Designing an antibody Fv against a RelE/ParE family toxin

The most distinctive residue of this site is a lysine on one of the target's helices, which the starting antibody holds between heavy-chain aspartates. The target is a RelE/ParE family toxin from a type II toxin-antitoxin system of Alteromonadaceae. Nothing here is measured experimentally: all structures and binding effects are computational predictions.

Target sequence: MLPIHIQVKAKDDLKKILMHSVEEWGLERAERYYDDLTAGIASIADNPQIGFARDDIKAGYRQLAVEKHAVFYRVTKSKIHIIRILHERMLKSGHL

Starting Fv: VH: EVQLVESGGGLVQPGGSLRLSCAASGFTLSDYDIHWVRQAPGKGLEWVGLIDQSLGGIIYDPKFQDRATISADNSKNTAYLQMNSLRAEDTAVYYCAREDNDALIYWGQGTLVTVSS VL: DIQMTQSPSSLSASVGDRVTITCRASRDIDDSLNWYQQKPGKAPKVLIYYADNLEEGVPSRFSGSGSGTDYTLTISSLQPEDFATYYCLQYEDLPLTFGQGTKVEIK

Predicted starting complex, target first:
């Protein structure tokens, strides 16, 4: 299985997701959501081709829904790179 | 050939503002992350921030977030760094660089900003 | 912030010498480290990405190694054109941070 590498922008996305979730739901519920989200991201290693191709954004990009977020990633020979983690609502509002 | 050219440097007084340009050629600016990196004379490299137009987002080092604005004009294929409330310690050569797969591969030649009365 | 500490801050060596430069991160950076060379008056140039991958066109006398918090750039046989300052950059977490640099002087 290829290792998952979460890129710096996706790490920043995760931090913001946790912060906002704590503000909205409190620590316990936010931590459960964060754990579910990161576990779903980690499961990409089982089937790296599970996401939809998004070559329209950039060659080699794929997109997978995990919980309420869209995970953008690419697969290289050595690693699976998680590029961004954006709320599904942001995709509908034209942030892409 | 991929090329980046910075401009807009010069002498500015403390408290002043300056907008630096990063003109891109040989590629579409909005397809790549563009970073700003600065270097004070005789000193090391310091990351300022980035703009990602393909998936959206602008990220700054917190040290600059209240004084810096990164933007782009895709009709001119040009990125910008606006710096406000300039101080003597902001004197530096400012570079823009294009990221390819977590590496800053293509750099401009830099533009010098001097903050002095 | 992840602090990057380079050693030494400067060195002098003769042509043909083996030169090593180290970079220590304040916490584990999972090989998310690049090495740059900068010559006076020029922009930095990437030598090594992802800790040990040689960028295309970079001479094979340059190599990278290390893991976790400790990383090394090696020049196996120093050449006159290697007079430069070398920087590591971590990209494990934001903000991106450079080491303070290592100036290599040729005797």
């Amino acid at each position: 299985m290829l290792p998952i590498h979460i890129q710096v922008k996706a790490k920043d996305d995760l931090k913001k997701i946790l912060m906002h979730s704590v503000e909205e739901w409190g620590l316990e519920r936010a931590e459960r959501y964060y754990d579910d989200l990161t576990a779903g991201i980690a499961s990409i290693a089982d089937n790296p081709q599970i996401g939809f191709a998004r070559d329209d954004i950039k060659a080699g990009y794929r997109q997978l829904a995990v919980e309420k977020h869209a995970v953008f990633y690419r697969v290289t020979k050595s690693k699976i790179h998680i590029i961004r983690i954006l709320h599904e609502r942001m995709l509908k509002s034209g942030h892409l | 050939e991929v090329q980046l050219v910075e401009s807009g440097g010069g002498l500015v007084q403390p408290g002043g503002s300056l907008r630096l340009s990063c003109a891109a050629s040989g590629f579409t600016l909005s397809d790549y992350d563009i970073h700003w990196v600065r270097q004070a004379p005789g000193k090391g490299l310091e990351w300022v921030g980035l703009i990602d137009q393909s998936l959206g987002g602008i990220i700054y080092d917190p040290k600059f977030q209240d004084r810096a604005t990164i933007s782009a004009d895709n009709s001119k294929n040009t990125a910008y760094l606006q710096m406000n409330s300039l101080r003597a310690e902001d004197t530096a050569v400012y570079y823009c660089a294009r990221e390819d797969n977590d590496a800053l591969i293509y750099w401009g030649q830099g533009t010098l900003v001097t903050v002095s009365s | 912030d992840i602090q990057m500490t380079q050693s030494p801050s400067s060195l002098s060596a003769s042509v043909g010498d083996r030169v090593t430069i180290t970079c220590r991160a304040s916490r584990d950076i999972d090989d998310s480290l690049n090495w740059y060379q900068q010559k006076p008056g020029k922009a930095p140039k990437v030598l090594i990405y992802y800790a040990d991958n040689l960028e295309e066109g970079v001479p094979s006398r340059f190599s990278g190694s290390g893991s976790g918090t400790d990383y090394t750039l090696t020049i196996s046989s120093l050449q006159p054109e290697d007079f430069a300052t070398y920087y590591c950059l971590q990209y494990e977490d934001l903000p991106l941070t450079f080491g303070q640099g290592t100036k290599v002087e040729i005797k």

HC and LC mark the antibody's heavy and light chains, and residues without a prefix belong to the target. Numbering runs sequentially along each chain and follows no antibody scheme.

That lysine is K9. In the starting model it forms salt bridges with HC D33 and HC D52, and the latter also pairs with R84. HC L55 rests among I57, Y61, F72, I83, R84 and L96, while HC N101 and HC D102 hydrogen bond to R74 and Q7, respectively. CDR-L3 lies along the helix, meeting V8, K11, D12 and K15. Each step is compared with the template, meaning the best design so far.

1. LC L96V ranks worse than the starting design. The leucine, in CDR-L3, lies against V8 on the target helix. Valine is also hydrophobic, but it is shorter and branches closer to the backbone, so it may fail to reach V8. That remains an inference, because the variant cannot be placed reliably on the target. The leucine stays.

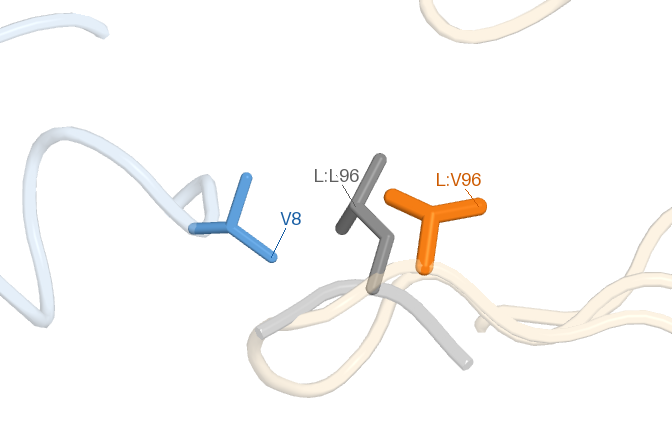
LC L96V beside target V8, with the old side chain in gray, the new one in orange and the target in blue. Each close-up shows one of several predicted models, with close polar atoms joined by dashes; only those that persist from model to model count as bonds in the text.

2. HC D52T is predicted to impair binding. This CDR-H2 aspartate sits against K9 and forms salt bridges with K9 and R84. Threonine can hydrogen bond but has no charge to offer these basic side chains. The mutant's pose is uncertain, though lost charge pairing is the likely cost, and the template is unchanged.

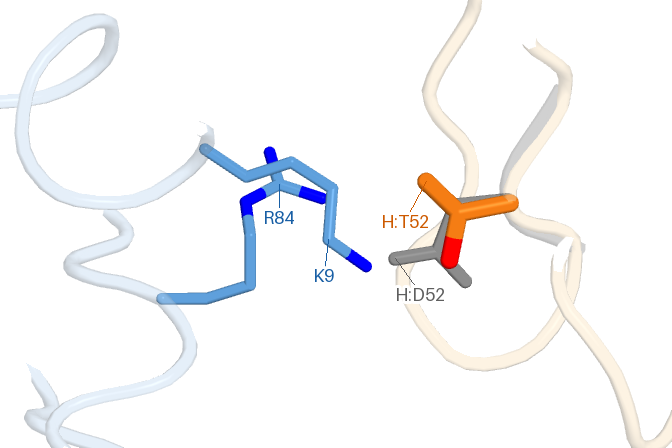
HC D52T laid onto the template's pose, with target K9 and R84.

3. HC L55P is predicted to be strongly deleterious. The CDR-H2 leucine nestles into the largely hydrophobic patch around I57, Y61, F72 and I83, and its backbone hydrogen bonds to R84. Proline has less reach, lacks an amide hydrogen and restricts the shape of the loop. Any of these could matter, and no dependable model of the complex is available to separate them. The mutation is dropped.

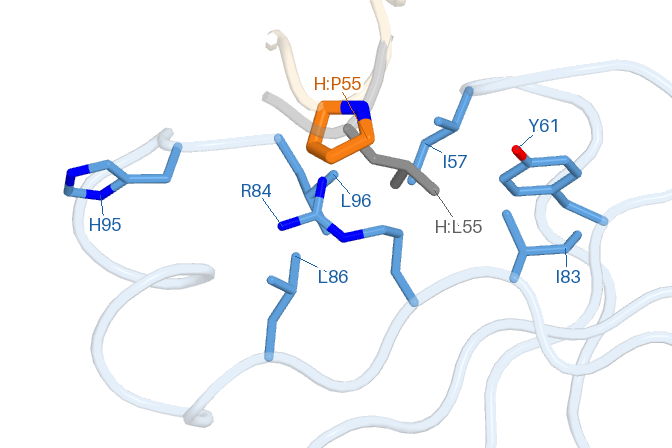
HC L55P with surrounding target residues, including I57, Y61, I83 and R84.

4. HC D100E ranks better and becomes the template. Neither aspartate nor glutamate keeps a steady contact with the target from this CDR-H3 position, but the neighbors change. HC N101 gains a hydrogen bond to Q7 and packing against H81, and HC D102 gains a hydrogen bond to the backbone of V8. Meanwhile, LC E92 loses its backbone hydrogen bond to K11. The extra methylene plausibly acts indirectly, letting the loop settle against the target while preserving its charge.

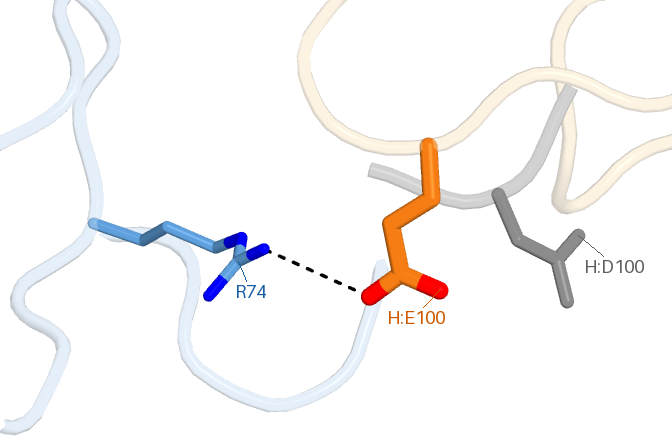
HC D100E, shown with target R74.

5. HC D33F is far inferior by the score, so the aspartate is retained. In the template, this CDR-H1 residue forms a salt bridge with K9. Phenylalanine replaces the carboxylate with a bulky nonpolar ring, which probably deprives the lysine of a partner and may crowd it too. The modelled binding mode is too uncertain to confirm either effect.

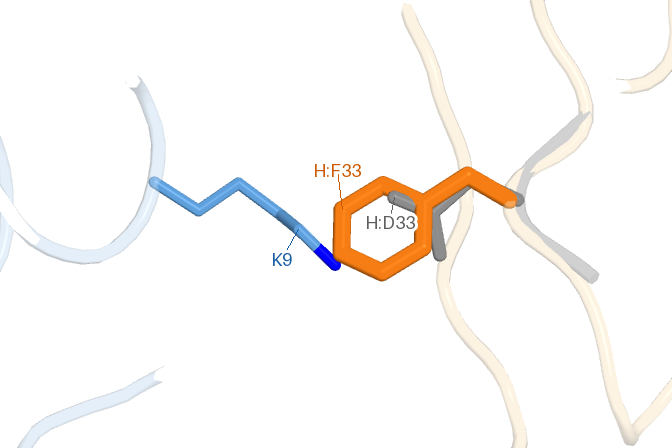
HC D33F laid onto the template's pose, with target K9.

6. HC L55Y is predicted to destabilize the complex severely and is discarded. The template's leucine contacts I57, Y61, F72, I83 and R84, whereas the tyrosine variant finds no trustworthy placement. An aromatic ring might seem a natural partner for Y61 and F72, but tyrosine is longer, flatter and polar at its tip. Taken with the proline result, this suggests that the patch selects for leucine's size and shape.

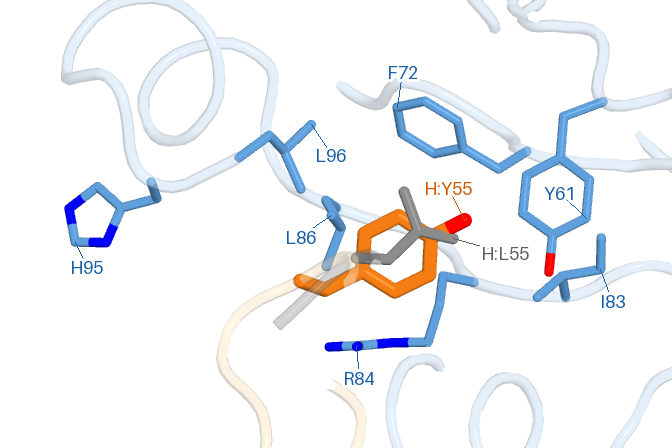
HC L55Y laid onto the template's pose, with target residues including Y61, F72, I83 and R84.

7. HC Y32K ranks far worse, leaving the template as it is. The CDR-H1 tyrosine leans on K58, which the new lysine only grazes. The CDR-H3 contacts gained in step 4 also disappear, although hydrogen bonds form from HC D102 to Q7 and from the LC E92 backbone to K11. A positive charge next to K58 is probably repulsive, and the disturbance appears to spread to the neighboring loop.

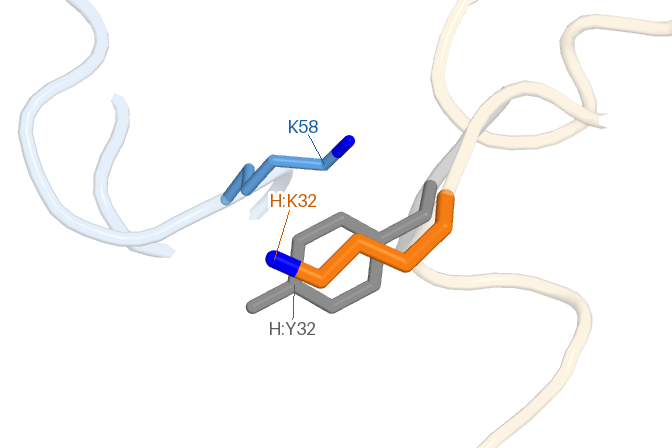
HC Y32K, shown with target K58.

8. LC S32N is predicted to be beneficial and joins HC D100E in the template. The local contacts do not explain why: the CDR-L1 serine hydrogen bonds to K11, while asparagine merely brushes H5 and K11. The gains appear elsewhere, with HC D33 now packing against K9 and LC Y91 against V8. The larger amide may subtly alter how the Fv sits on the helix.

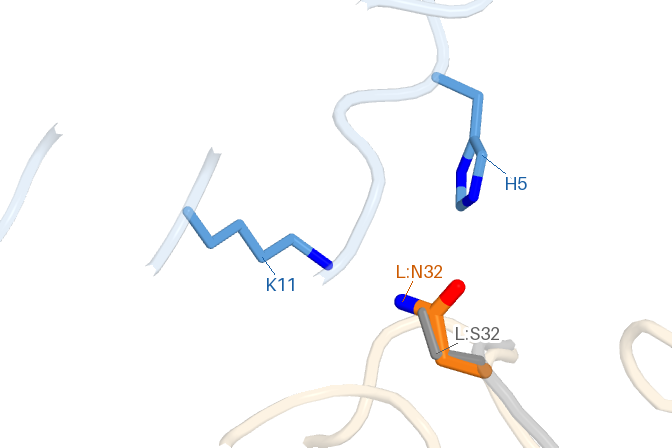
LC S32N, shown with target H5 and K11.

9. HC G57E is predicted to impair binding greatly, and the glycine stays. This CDR-H2 residue has no persistent target contact, and the glutamate variant yields no reliable pose. An acid near R84 looks attractive, but glycine permits backbone angles and tight spaces that other residues tolerate poorly. A side chain here may distort the turn that presents HC L55 and HC G56 to the target.

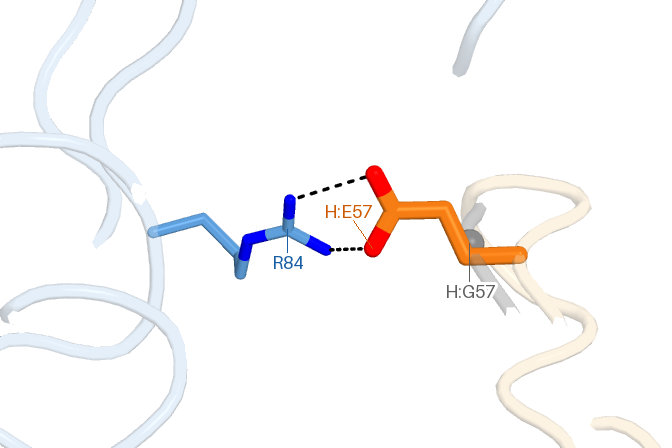
HC G57E, shown with target R84.

10. HC Y32L is inferior by the score and is not kept. In the current template the tyrosine makes only glancing contact with K58, and leucine does the same, so the contacts leave the difference unexplained. One possibility is that a purely aliphatic side chain suits the surroundings of K58 less well than one with a polar group.

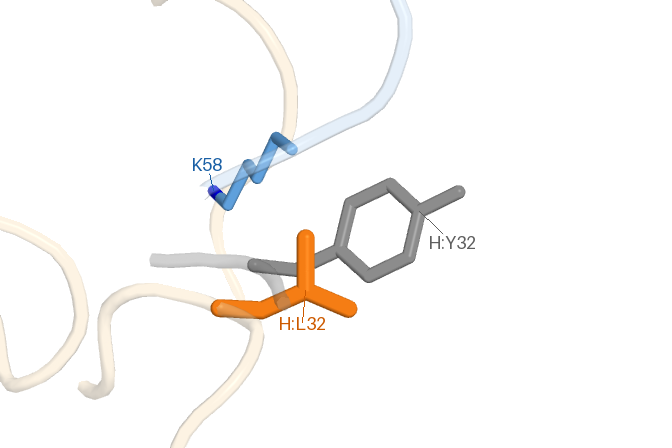
HC Y32L, shown with target K58.

11. HC N101D is predicted to improve binding and is carried forward. The CDR-H3 asparagine hydrogen bonds to Q7 and R74 and rests against H81. Aspartate keeps the Q7 and H81 interactions while turning the link to R74 into a salt bridge. Because the side chains are nearly identical in shape, the benefit most likely comes from adding a complementary charge where the geometry already fits.

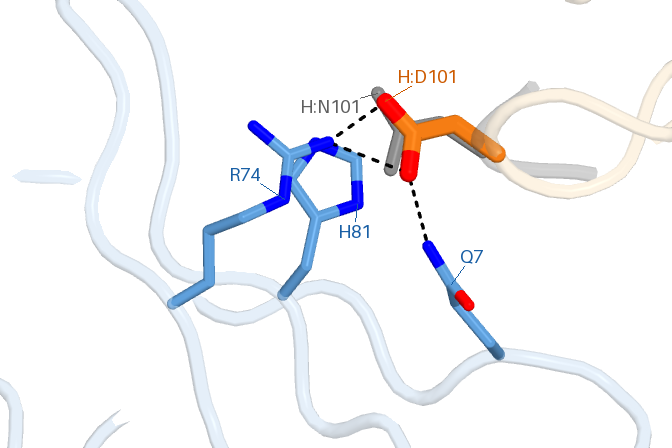
HC N101D, shown with target Q7, R74 and H81.

12. HC L50W ranks far worse than the new template and is rejected. The CDR-H2 leucine hardly reaches K9, whereas tryptophan packs against both V8 and K9. However, LC Y91 loses its own contact with V8. The large indole may wedge into the space where the two antibody chains meet the helix, disrupting more than its added contact is worth.

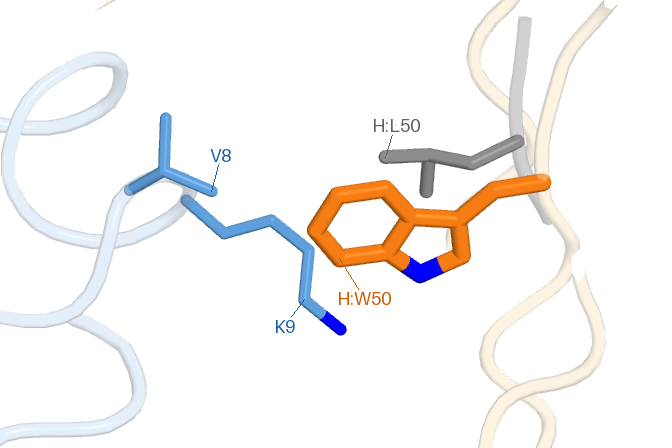
HC L50W, shown with target V8 and K9.

13. HC S54G is predicted to be neutral, so the template keeps its serine. Both residues only skim I57 and L96 of the target. The serine hydroxyl therefore seems to contribute little, even though it sits in CDR-H2 directly beside the much less tolerant HC L55.

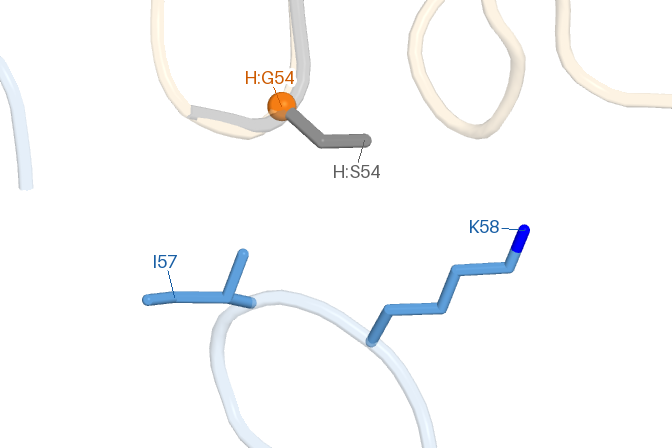
HC S54G, shown with target I57 and K58.

14. HC Y32Q ranks about the same as the template and is not adopted. Glutamine replaces the tyrosine's marginal contact with a hydrogen bond to K58, but LC Y91 no longer packs against V8, and the effects may cancel. Alongside the lysine and leucine results, this suggests a preference here for an uncharged side chain with a polar group.

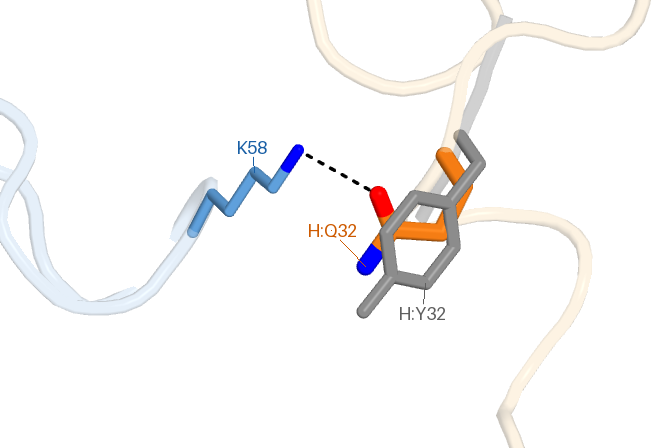
HC Y32Q, shown with target K58.

15. HC D101W is predicted to be highly deleterious, and the aspartate remains. Tryptophan lies across R74, T76 and H81 but gives up the salt bridge to R74 and the hydrogen bond to Q7. HC D102 and LC Y91 also lose their packing against V8, although HC L55 regains a backbone hydrogen bond to R84. Broad surface contact appears to be a poor substitute for a compact, well-placed charge.

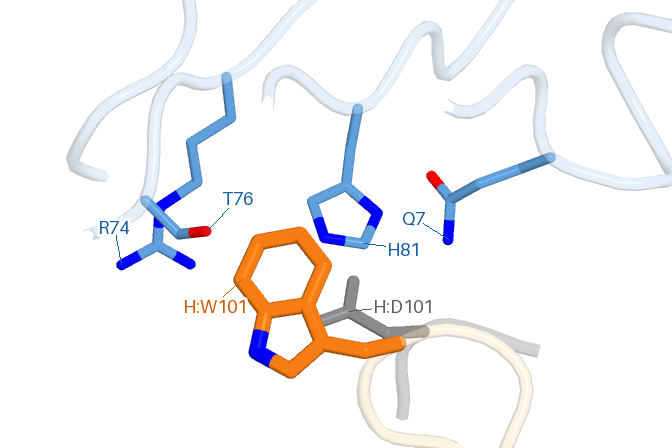
HC D101W, shown with target Q7, R74, T76 and H81.

The best design overall is the template from step 11, carrying HC D100E + HC N101D + LC S32N. It ranks far better than the starting Fv, and its interface is predicted with confidence.

Final Fv: VH: EVQLVESGGGLVQPGGSLRLSCAASGFTLSDYDIHWVRQAPGKGLEWVGLIDQSLGGIIYDPKFQDRATISADNSKNTAYLQMNSLRAEDTAVYYCAREEDDALIYWGQGTLVTVSS VL: DIQMTQSPSSLSASVGDRVTITCRASRDIDDNLNWYQQKPGKAPKVLIYYADNLEEGVPSRFSGSGSGTDYTLTISSLQPEDFATYYCLQYEDLPLTFGQGTKVEIK

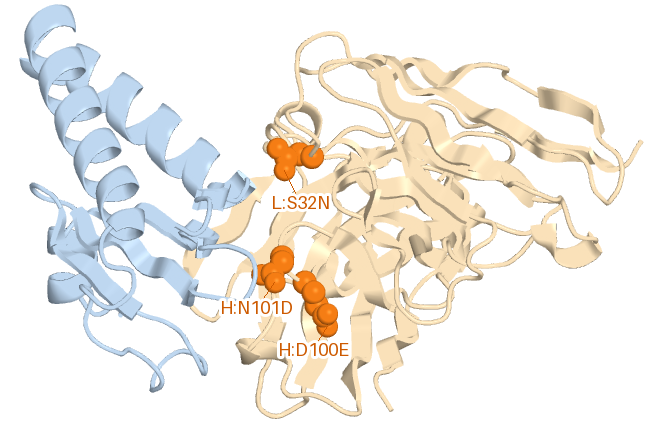
The final complex, with the target in pale blue, the Fv in pale orange and the side chains of HC D100E + HC N101D + LC S32N as orange spheres.

For this target, the predictions favor acidic side chains aimed at specific basic residues: HC D33 and HC D52 at K9, HC D52 at R84, and HC D101 at R74. LC E92 and LC D93 pair similarly with K11 and K15, and HC D102 hydrogen bonds to H5 and the V8 backbone, though no step tests these positions. For nonpolar contact, the models favor leucine at HC 55, against I57, Y61 and F72, while LC Y91 and LC L94 cover V8. Leucine is also preferred to valine at LC 96.

Around those contacts, the predictions favor glutamate at HC 100 and asparagine at LC 32, probably for indirect reasons, along with glycine at HC 57 and tyrosine or glutamine at HC 32. They argue against removing the paired carboxylates, putting a positive charge beside K58, placing proline at HC 55, or introducing large aromatic rings at HC 33, 50, 55 or 101.